# Shaping a nanobody against an abasic site processing protein

A tryptophan sits on a loop of this bacterial abasic site processing protein, offering its broad ring to a binder. Elsewhere in the site lie a proline, a stretch of accessible backbone and several lysines and arginines.

Target sequence: MCGRFTRSTSAETIASVFGVATSQLTPRFNIAPTQTVATILQSPSAPPQLQSLQWGLIPSWAKDPAIGSKLINARAETVNEKPSFRSPFRHRRCLILADGFYEWQQIEGSRKKQPYFMSLQDDRPFAFAGLYDRWQSPEGETLETCTIITTTANELLDPIHERMPVILAPEDYALWLDPDFGNTKDPAAWSKLQSLLDPYPAAQMKAYPVSTTVNSPKNDTPECKQPIGVRDSE

Starting nanobody (VHH): EVKLVESGGGLVQPGGSLRLSCAASGSLSALLDVGWYRQTPGKQRDLVADIIGEEYLYYGDSVKGRFTISRDNTKNTVYLQMNSLKPEDTAVYYCYGDENNWREYWGQGTQVTVSS

Predicted starting complex, target first:
């Protein structure tokens, strides 16, 4: 399950890479569920825009918003079927901005897990394929929330964890964001969107073990992504 | 780890009723979703009904008003009450569970046949 990631790249670099105005992004080294995350989404007849959304999708039909803490990931294999994700998949897609993520490797015969940090070979920022929804409380409060789509692990991650987040290729961002593309009853459009959700090529990624500093979401420091070979802080 | 076992399928005349049961070997309350899919030969499976979280009920359009899904956590069982059955309801019905979109669990299926 993808439950931790980084967005530590400067606001200027993010603006350049994604072509959006970014003025108030601070570096993050240990982004956890229920926190606000940087996204790009597109409304009909408008350009893509940076928006902050809460991580943990609250479906528009939910009576209790607490369900959102359980909807931090959506499986690519069923995303067009599940009631929580079907409508967002077809109509409300987003980019979730990141530059790396963590997964915990189960150590055979132990209760302890080894955290690993994964990023692109060149450390550039990238986007997870995301879905979002809007929920209104009975009192009229609107919450905009998102989830990360996951897929099967590539050969780099397979020894670490069985699932990985979907990382979109930059040439696919425009199609993924287009609010009108999946808004037809044509299954071919949905199949095209689905085809974007394959595991990212392992040869373009890297992974290394990190200390257990990242285990507490309160630790939002560069130490979280520091390779092991430095003194273990806890 | 959860195992799901369906029962209650069979042959019924149009307009009749059946009640499907799905017994879970692990804790049913550990699952975010529990529900029922169905599949006819040569077609993709179809989501029939789903209980999301503790209280939210979903029904596919073709079964809304005729089918009722429920769960009993004390008996670790999910039920599908199927009323006013039609020939197009003929399918293999699968019990389904999902652990926070992490791991899916599927039963082996039970055949429902609606024929005069």
């Amino acid at each position: 399950m993808c439950g931790r990631f980084t967005r530590s790249t400067s606001a200027e670099t993010i603006a350049s890479v994604f072509g959006v105005a970014t003025s108030q992004l601070t570096p993050r080294f240990n982004i956890a569920p229920t926190q606000t995350v940087a996204t790009i989404l597109q409304s009909p007849s408008a350009p893509p825009q940076l928006q902050s959304l809460q991580w943990g999708l609250i479906p528009s039909w939910a009576k209790d918003p607490a369900i959102g803490s359980k909807l931090i990931n959506a499986r690519a294999e069923t995303v067009n079927e599940k009631p929580s994700f079907r409508s967002p998949f077809r109509h409300r897609r987003c980019l979730i901005l990141a530059d790396g993520f963590y997964e915990w490797q189960q150590i055979e015969g132990s209760r302890k897990k080894q955290p690993y940090f994964m990023s692109l070979q060149d450390d550039r920022p990238f986007a997870f394929a995301g879905l979002y929804d809007r929920w209104q409380s009975p009192e009229g409060e609107t919450l905009e929330t998102c989830t990360i789509i996951t897929t099967t692990a590539n050969e780099l991650l397979d020894p670490i964890h069985e699932r990985m987040p979907v990382i979109l290729a930059p040439e696919d961002y425009a199609l993924w964001l287009d609010p009108d593309f999946g808004n037809t009853k044509d299954p071919a459009a949905w199949s095209k969107l689905q085809s974007l959700l394959d595991p990212y090529p392992a040869a373009q990624m890297k992974a290394y073990p990190v200390s257990t500093t990242v285990n507490s979401p309160k630790n939002d420091t560069p130490e979280c992504k520091q390779p092991i070979g430095v003194r273990d802080s806890e | 780890e959860v195992k799901l076992v369906e029962s209650g399928g069979g042959l019924v005349q149009p307009g009749g009723s059946l009640r499907l049961s799905c017994a879970a070997s692990g804790s049913l309350s550990a699952l975010l979703d529990v529900g029922w899919y169905r599949q006819t030969p040569g077609k993709q499976r179809d989501l029939v009904a789903d209980i999301i979280g503790e209280e939210y009920l979903y029904y596919g359009d073709s079964v809304k008003g005729r089918f009722t899904i429920s769960r009993d956590n004390t008996k670790n069982t999910v039920y599908l009450q199927m009323n006013s059955l039609k020939p197009e309801d003929t399918a293999v019905y699968y019990c389904y569970g999902d652990e926070n979109n992490w791991r899916e669990y599927w039963g082996q299926g039970t055949q429902v046949t609606v024929s005069s």

Residues are numbered sequentially along each chain, not by an antibody scheme. Every structure and binding effect here comes from calculation, with nothing measured at the bench. Each round makes one swap in the incumbent, the best design so far.

## The CDR2 and CDR3 contacts

What happens with Tyr56Arg, at a CDR2 residue that rests against the target's Trp61? The variant underperforms badly in silico, and no reliable binding pose emerges. A flexible, charged side chain is probably a poor substitute for a ring lying against tryptophan.

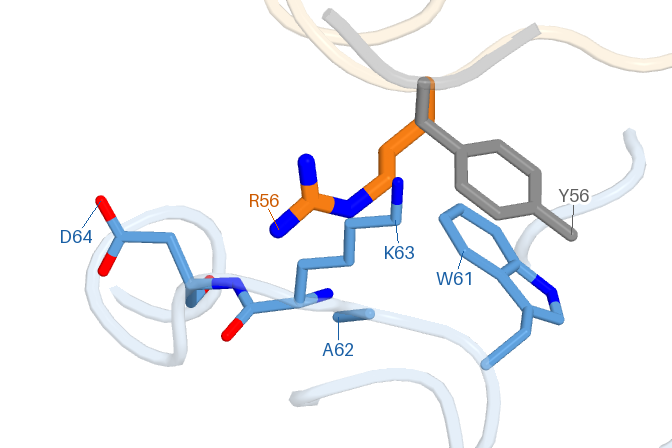
Tyr56Arg near the target's Trp61, Lys63 and Asp64, with the old side chain in gray, the new one in orange and target residues in blue. In every panel, a dashed line is a polar contact in that particular model; the text follows the consensus of the predictions, so the two can differ.

How does Asn101Leu fare in CDR3, where the asparagine hydrogen-bonds to the backbone of the target's Asn73 and touches Phe85? The modelled interface deteriorates sharply, leaving the nanobody's placement uncertain. Leucine is similar in size but has no amide, which suggests that this spot needs a hydrogen-bonding side chain.

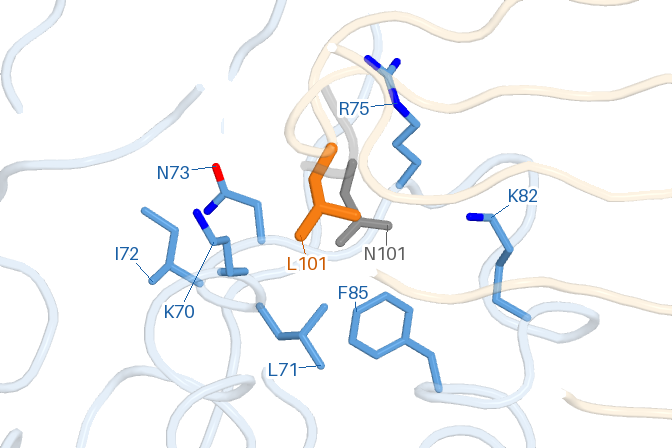
Asn101Leu beside the target's Lys70 to Asn73 stretch and Phe85.

What does Asp98Gln do, given that this CDR3 aspartate forms a salt bridge with the target's Lys82? It falls far below the incumbent in silico and yields no dependable pose. Glutamine is polar but neutral, so the missing negative charge is a likely cause.

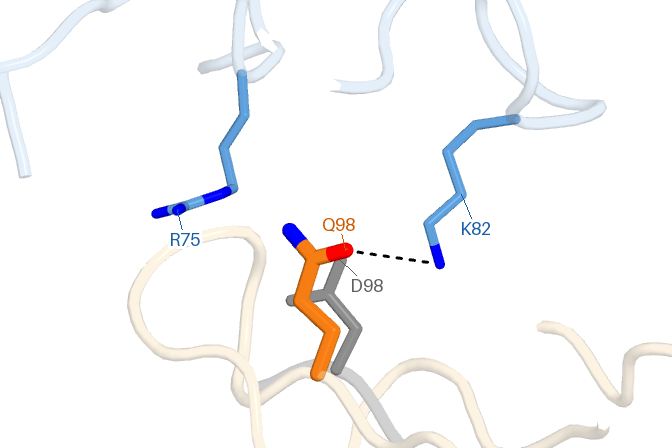
Asp98Gln with the target's Arg75 and Lys82.

And Tyr58Asn, where the CDR2 tyrosine lies against the target's Pro83 and Arg86 and hydrogen-bonds to the arginine? This swap also underperforms heavily in silico, with no trustworthy complex to inspect. Asparagine can form hydrogen bonds, but it presumably lacks the reach and flat surface to serve both partners.

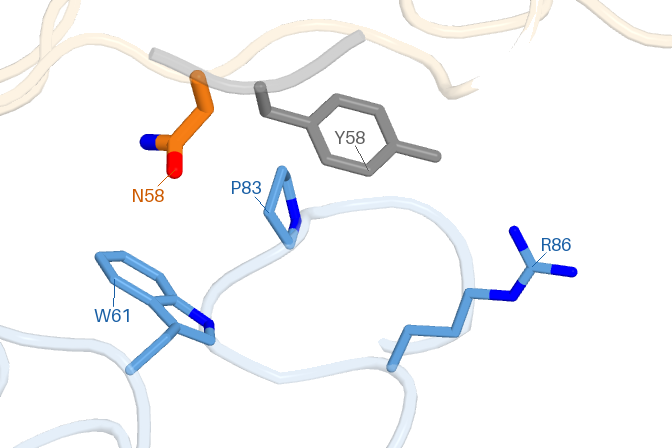
Tyr58Asn among the target's Trp61, Pro83 and Arg86.

What follows from Ile52Val, which trims a CDR2 side chain touching the target's Trp61 and Pro83? The modelled interface improves greatly, and the variant becomes the incumbent. Valine keeps both contacts. The binder's Leu32, Asp50 and Asn100 newly touch the target's Ile67, Pro83 and Lys70, respectively, while Asn101 loses its hydrogen bond to the Asn73 backbone. Removing one carbon may let the surrounding loops settle more closely.

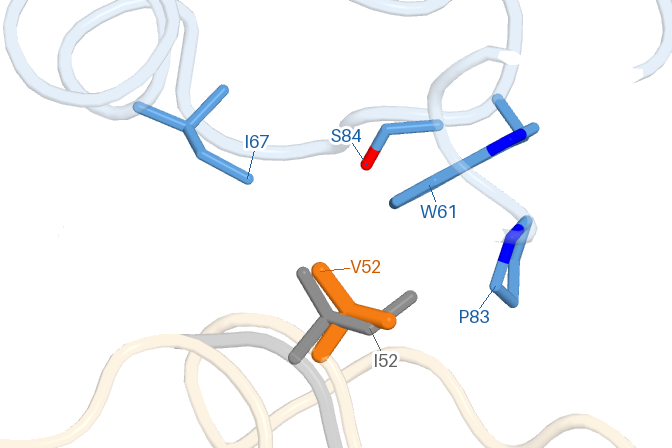
Ile52Val with the target's Trp61, Ile67, Pro83 and Ser84.

How does Asp98Ala compare, now that the aspartate pairs with both Arg75 and Lys82 on the target? It underperforms the incumbent by a wide margin in silico, and its pose is unresolved. Alanine and glutamine differ in size and polarity but are both uncharged, strengthening the inference that the carboxylate matters.

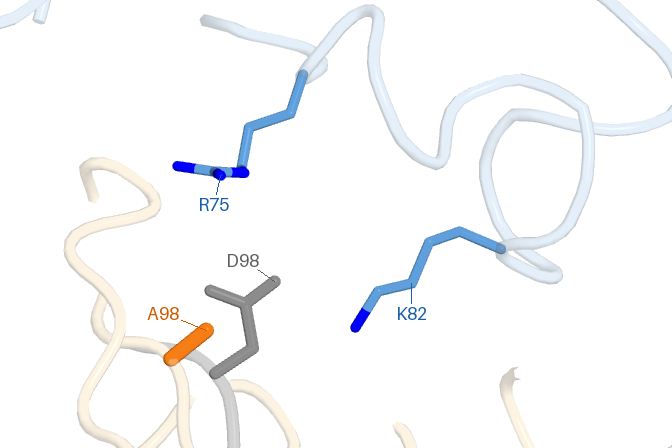
Asp98Ala with the target's Arg75 and Lys82.

## The CDR1 edge

What comes of Leu32Val, where the leucine contacts the target's Ile67, Lys70 and Leu71? The variant outperforms in silico and takes over as incumbent, carrying Leu32Val/Ile52Val. Valine still meets Ile67 and Lys70 but no longer reaches Leu71. A compact hydrophobic group may fit more easily, though the contacts alone do not explain the gain.

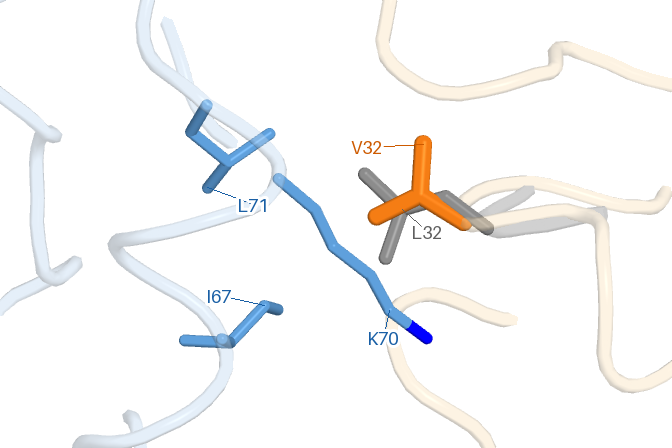
Leu32Val next to the target's Ile67, Lys70 and Leu71.

What about Asp33Phe, at an aspartate that began in a salt bridge with the target's Lys82 but now only grazes Lys82 and Pro83? The modelled interface deteriorates severely, and no convincing pose is found. The ring may be too bulky here, or the acid may help near lysine even without close pairing. This swap cannot separate the two explanations.

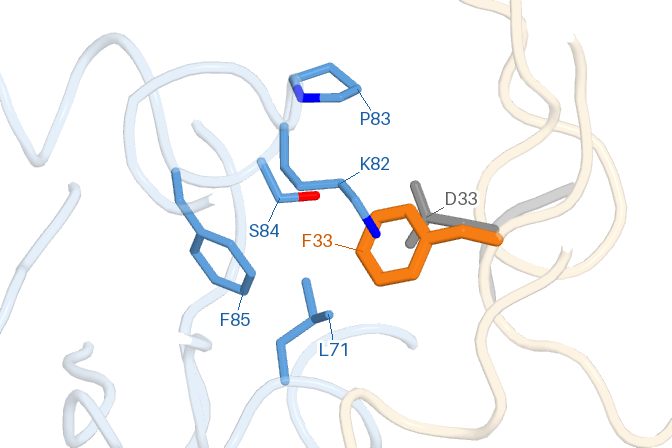
Asp33Phe near the target's Leu71, Lys82, Pro83 and Phe85.

How does the design respond to Ser29Trp, at a serine that just brushes the target's Lys70? It underperforms in silico. The backbone of the new tryptophan hydrogen-bonds to Lys70, and the binder's Glu55 gains a hydrogen bond to the backbone of the target's Asp64. These additions do not account for the decline, but they show that extra contacts need not make a better design.

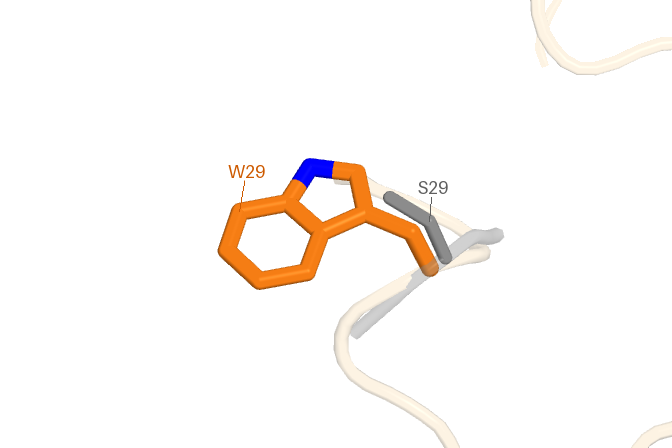
Ser29Trp, with no target residue close enough to be drawn.

## The patch around Trp61

What does Tyr56Arg do in the Leu32Val/Ile52Val background, where the tyrosine touches both Trp61 and Pro83 of the target? Once more it underperforms by a large margin in silico. This time there is a pose to read: arginine reaches Trp61 but not Pro83. The binder's Tyr58 also trades its hydrogen bond to the target's Arg86 for simple packing. The ring at position 56 seems to cover this patch in a way that arginine cannot.

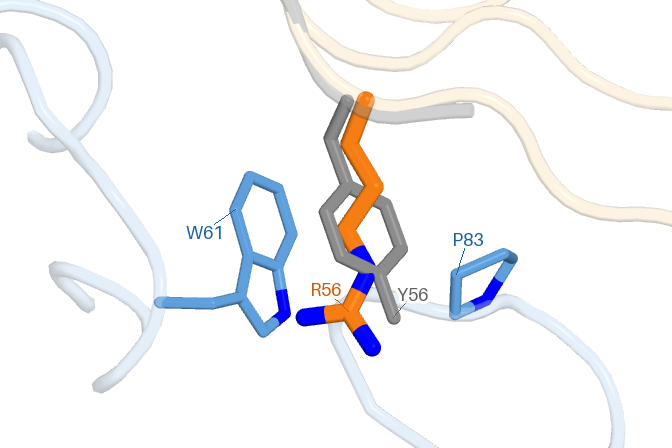
Tyr56Arg against the target's Trp61 and Pro83.

And how does Tyr56Lys fare in place of that same ring on Trp61 and Pro83? The modelled interface deteriorates steeply. Lysine likewise keeps only Trp61, and the binder's Tyr96 loses its hydrogen bond to the target's Lys82. Both replacements remove an aromatic ring and bring positive charge to a site already rich in it, so either change could be responsible.

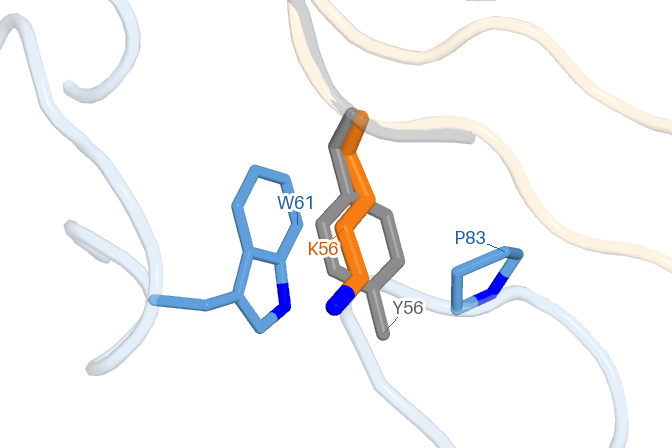
Tyr56Lys against the target's Trp61 and Pro83.

## Around Lys70 and Arg75

What is the effect of Asn100Ala, at a CDR3 residue leaning on the target's Lys70? The variant underperforms the incumbent in silico. Alanine still touches Lys70, and the binder's Val32 picks up the target's Leu71. No lost contact explains the result, although the amide may help shape the loop.

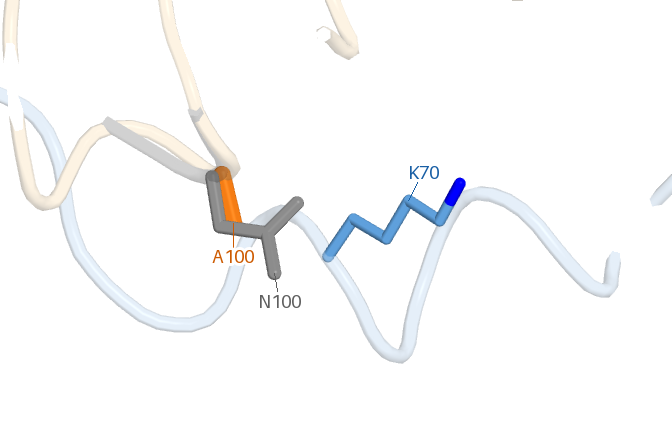
Asn100Ala beside the target's Lys70.

How does Val32Pro turn out, where valine sits against the target's Ile67 and Lys70? It underperforms drastically in silico, with no credible docked arrangement. Proline is also compact and nonpolar, but it restricts the backbone and removes an amide hydrogen, which may distort CDR1.

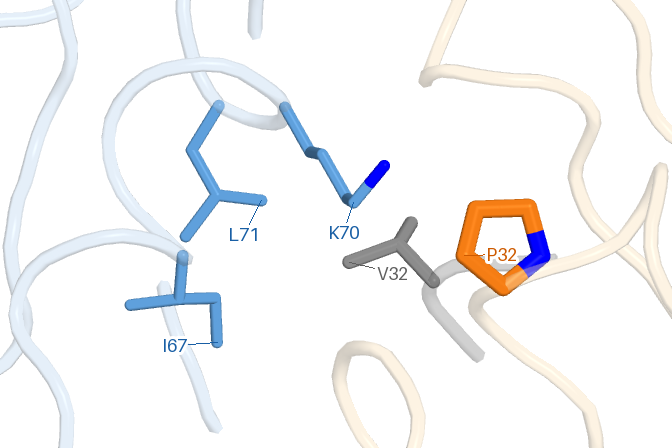
Val32Pro next to the target's Ile67, Lys70 and Leu71.

What happens with Glu104Leu, where the CDR3 glutamate lies along the target's Arg75 and forms a salt bridge with it? The modelled interface improves, and the swap is kept. Leucine retains the packing on Arg75. The binder's framework Arg45 gains a salt bridge with the target's Glu81 and a hydrogen bond to the Glu77 backbone, while Asn100 bonds to the Lys70 backbone.

In exchange, the binder's Glu55 and Tyr96 lose hydrogen bonds to the Lys63 backbone and to Lys82, respectively, and Tyr56 leaves Pro83. The gain may come from this wider resettling. Since Asp98 also pairs with Arg75, a second acid may be dispensable.

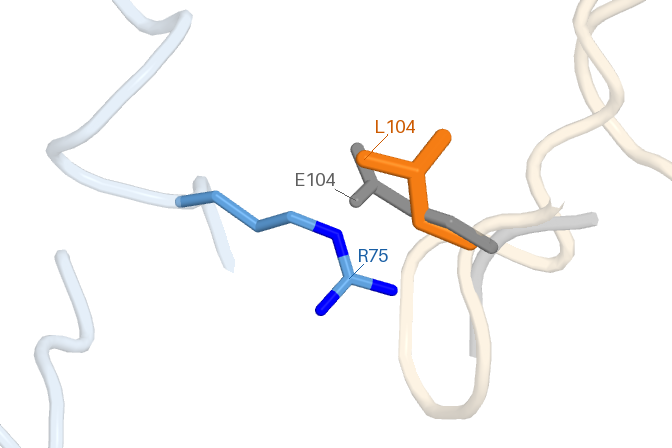
Glu104Leu alongside the target's Arg75.

## The assembled interface

The best design overall is Leu32Val/Ile52Val/Glu104Leu. It far outperforms the starting nanobody in silico, and its interface is predicted with confidence.

Final sequence: EVKLVESGGGLVQPGGSLRLSCAASGSLSALVDVGWYRQTPGKQRDLVADIVGEEYLYYGDSVKGRFTISRDNTKNTVYLQMNSLKPEDTAVYYCYGDENNWRLYWGQGTQVTVSS

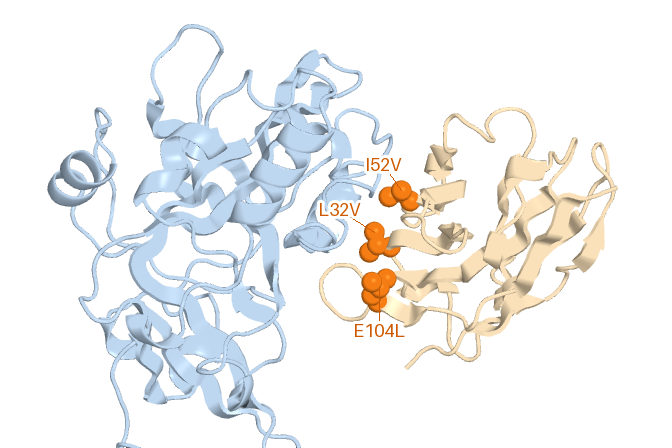
The whole final complex, with the target in pale blue, the binder in pale orange and the side chains that differ from the start as orange spheres.

## What this target wants from a binder

Over the target's Trp61, Pro83 and Arg86, the predictions favor tyrosines at binder positions 56 and 58, with a compact valine at 52. They also favor valine over leucine at 32, facing the target's Lys70.

In CDR3, they favor an acid at 98 to pair with the target's Arg75 and Lys82, and leucine over glutamate at 104 to lie along Arg75. Asparagine is preferred at 100 and 101, and in the final model both hydrogen-bond to the target's backbone between Lys70 and Asn73. The binder's Trp102 meets the target's Met1 and Arg75, and its framework Tyr37 and Arg45 engage Glu81, though no swap tests these three positions.

The predictions argue against positive side chains at 56, asparagine at 58, neutral residues at 98, nonpolar replacements at 100 or 101, proline at 32 and bulky rings at 29 or 33. What they reward at this site is modest trimming of hydrophobic side chains, with the tyrosines, the central aspartate and the backbone-binding asparagines left in place.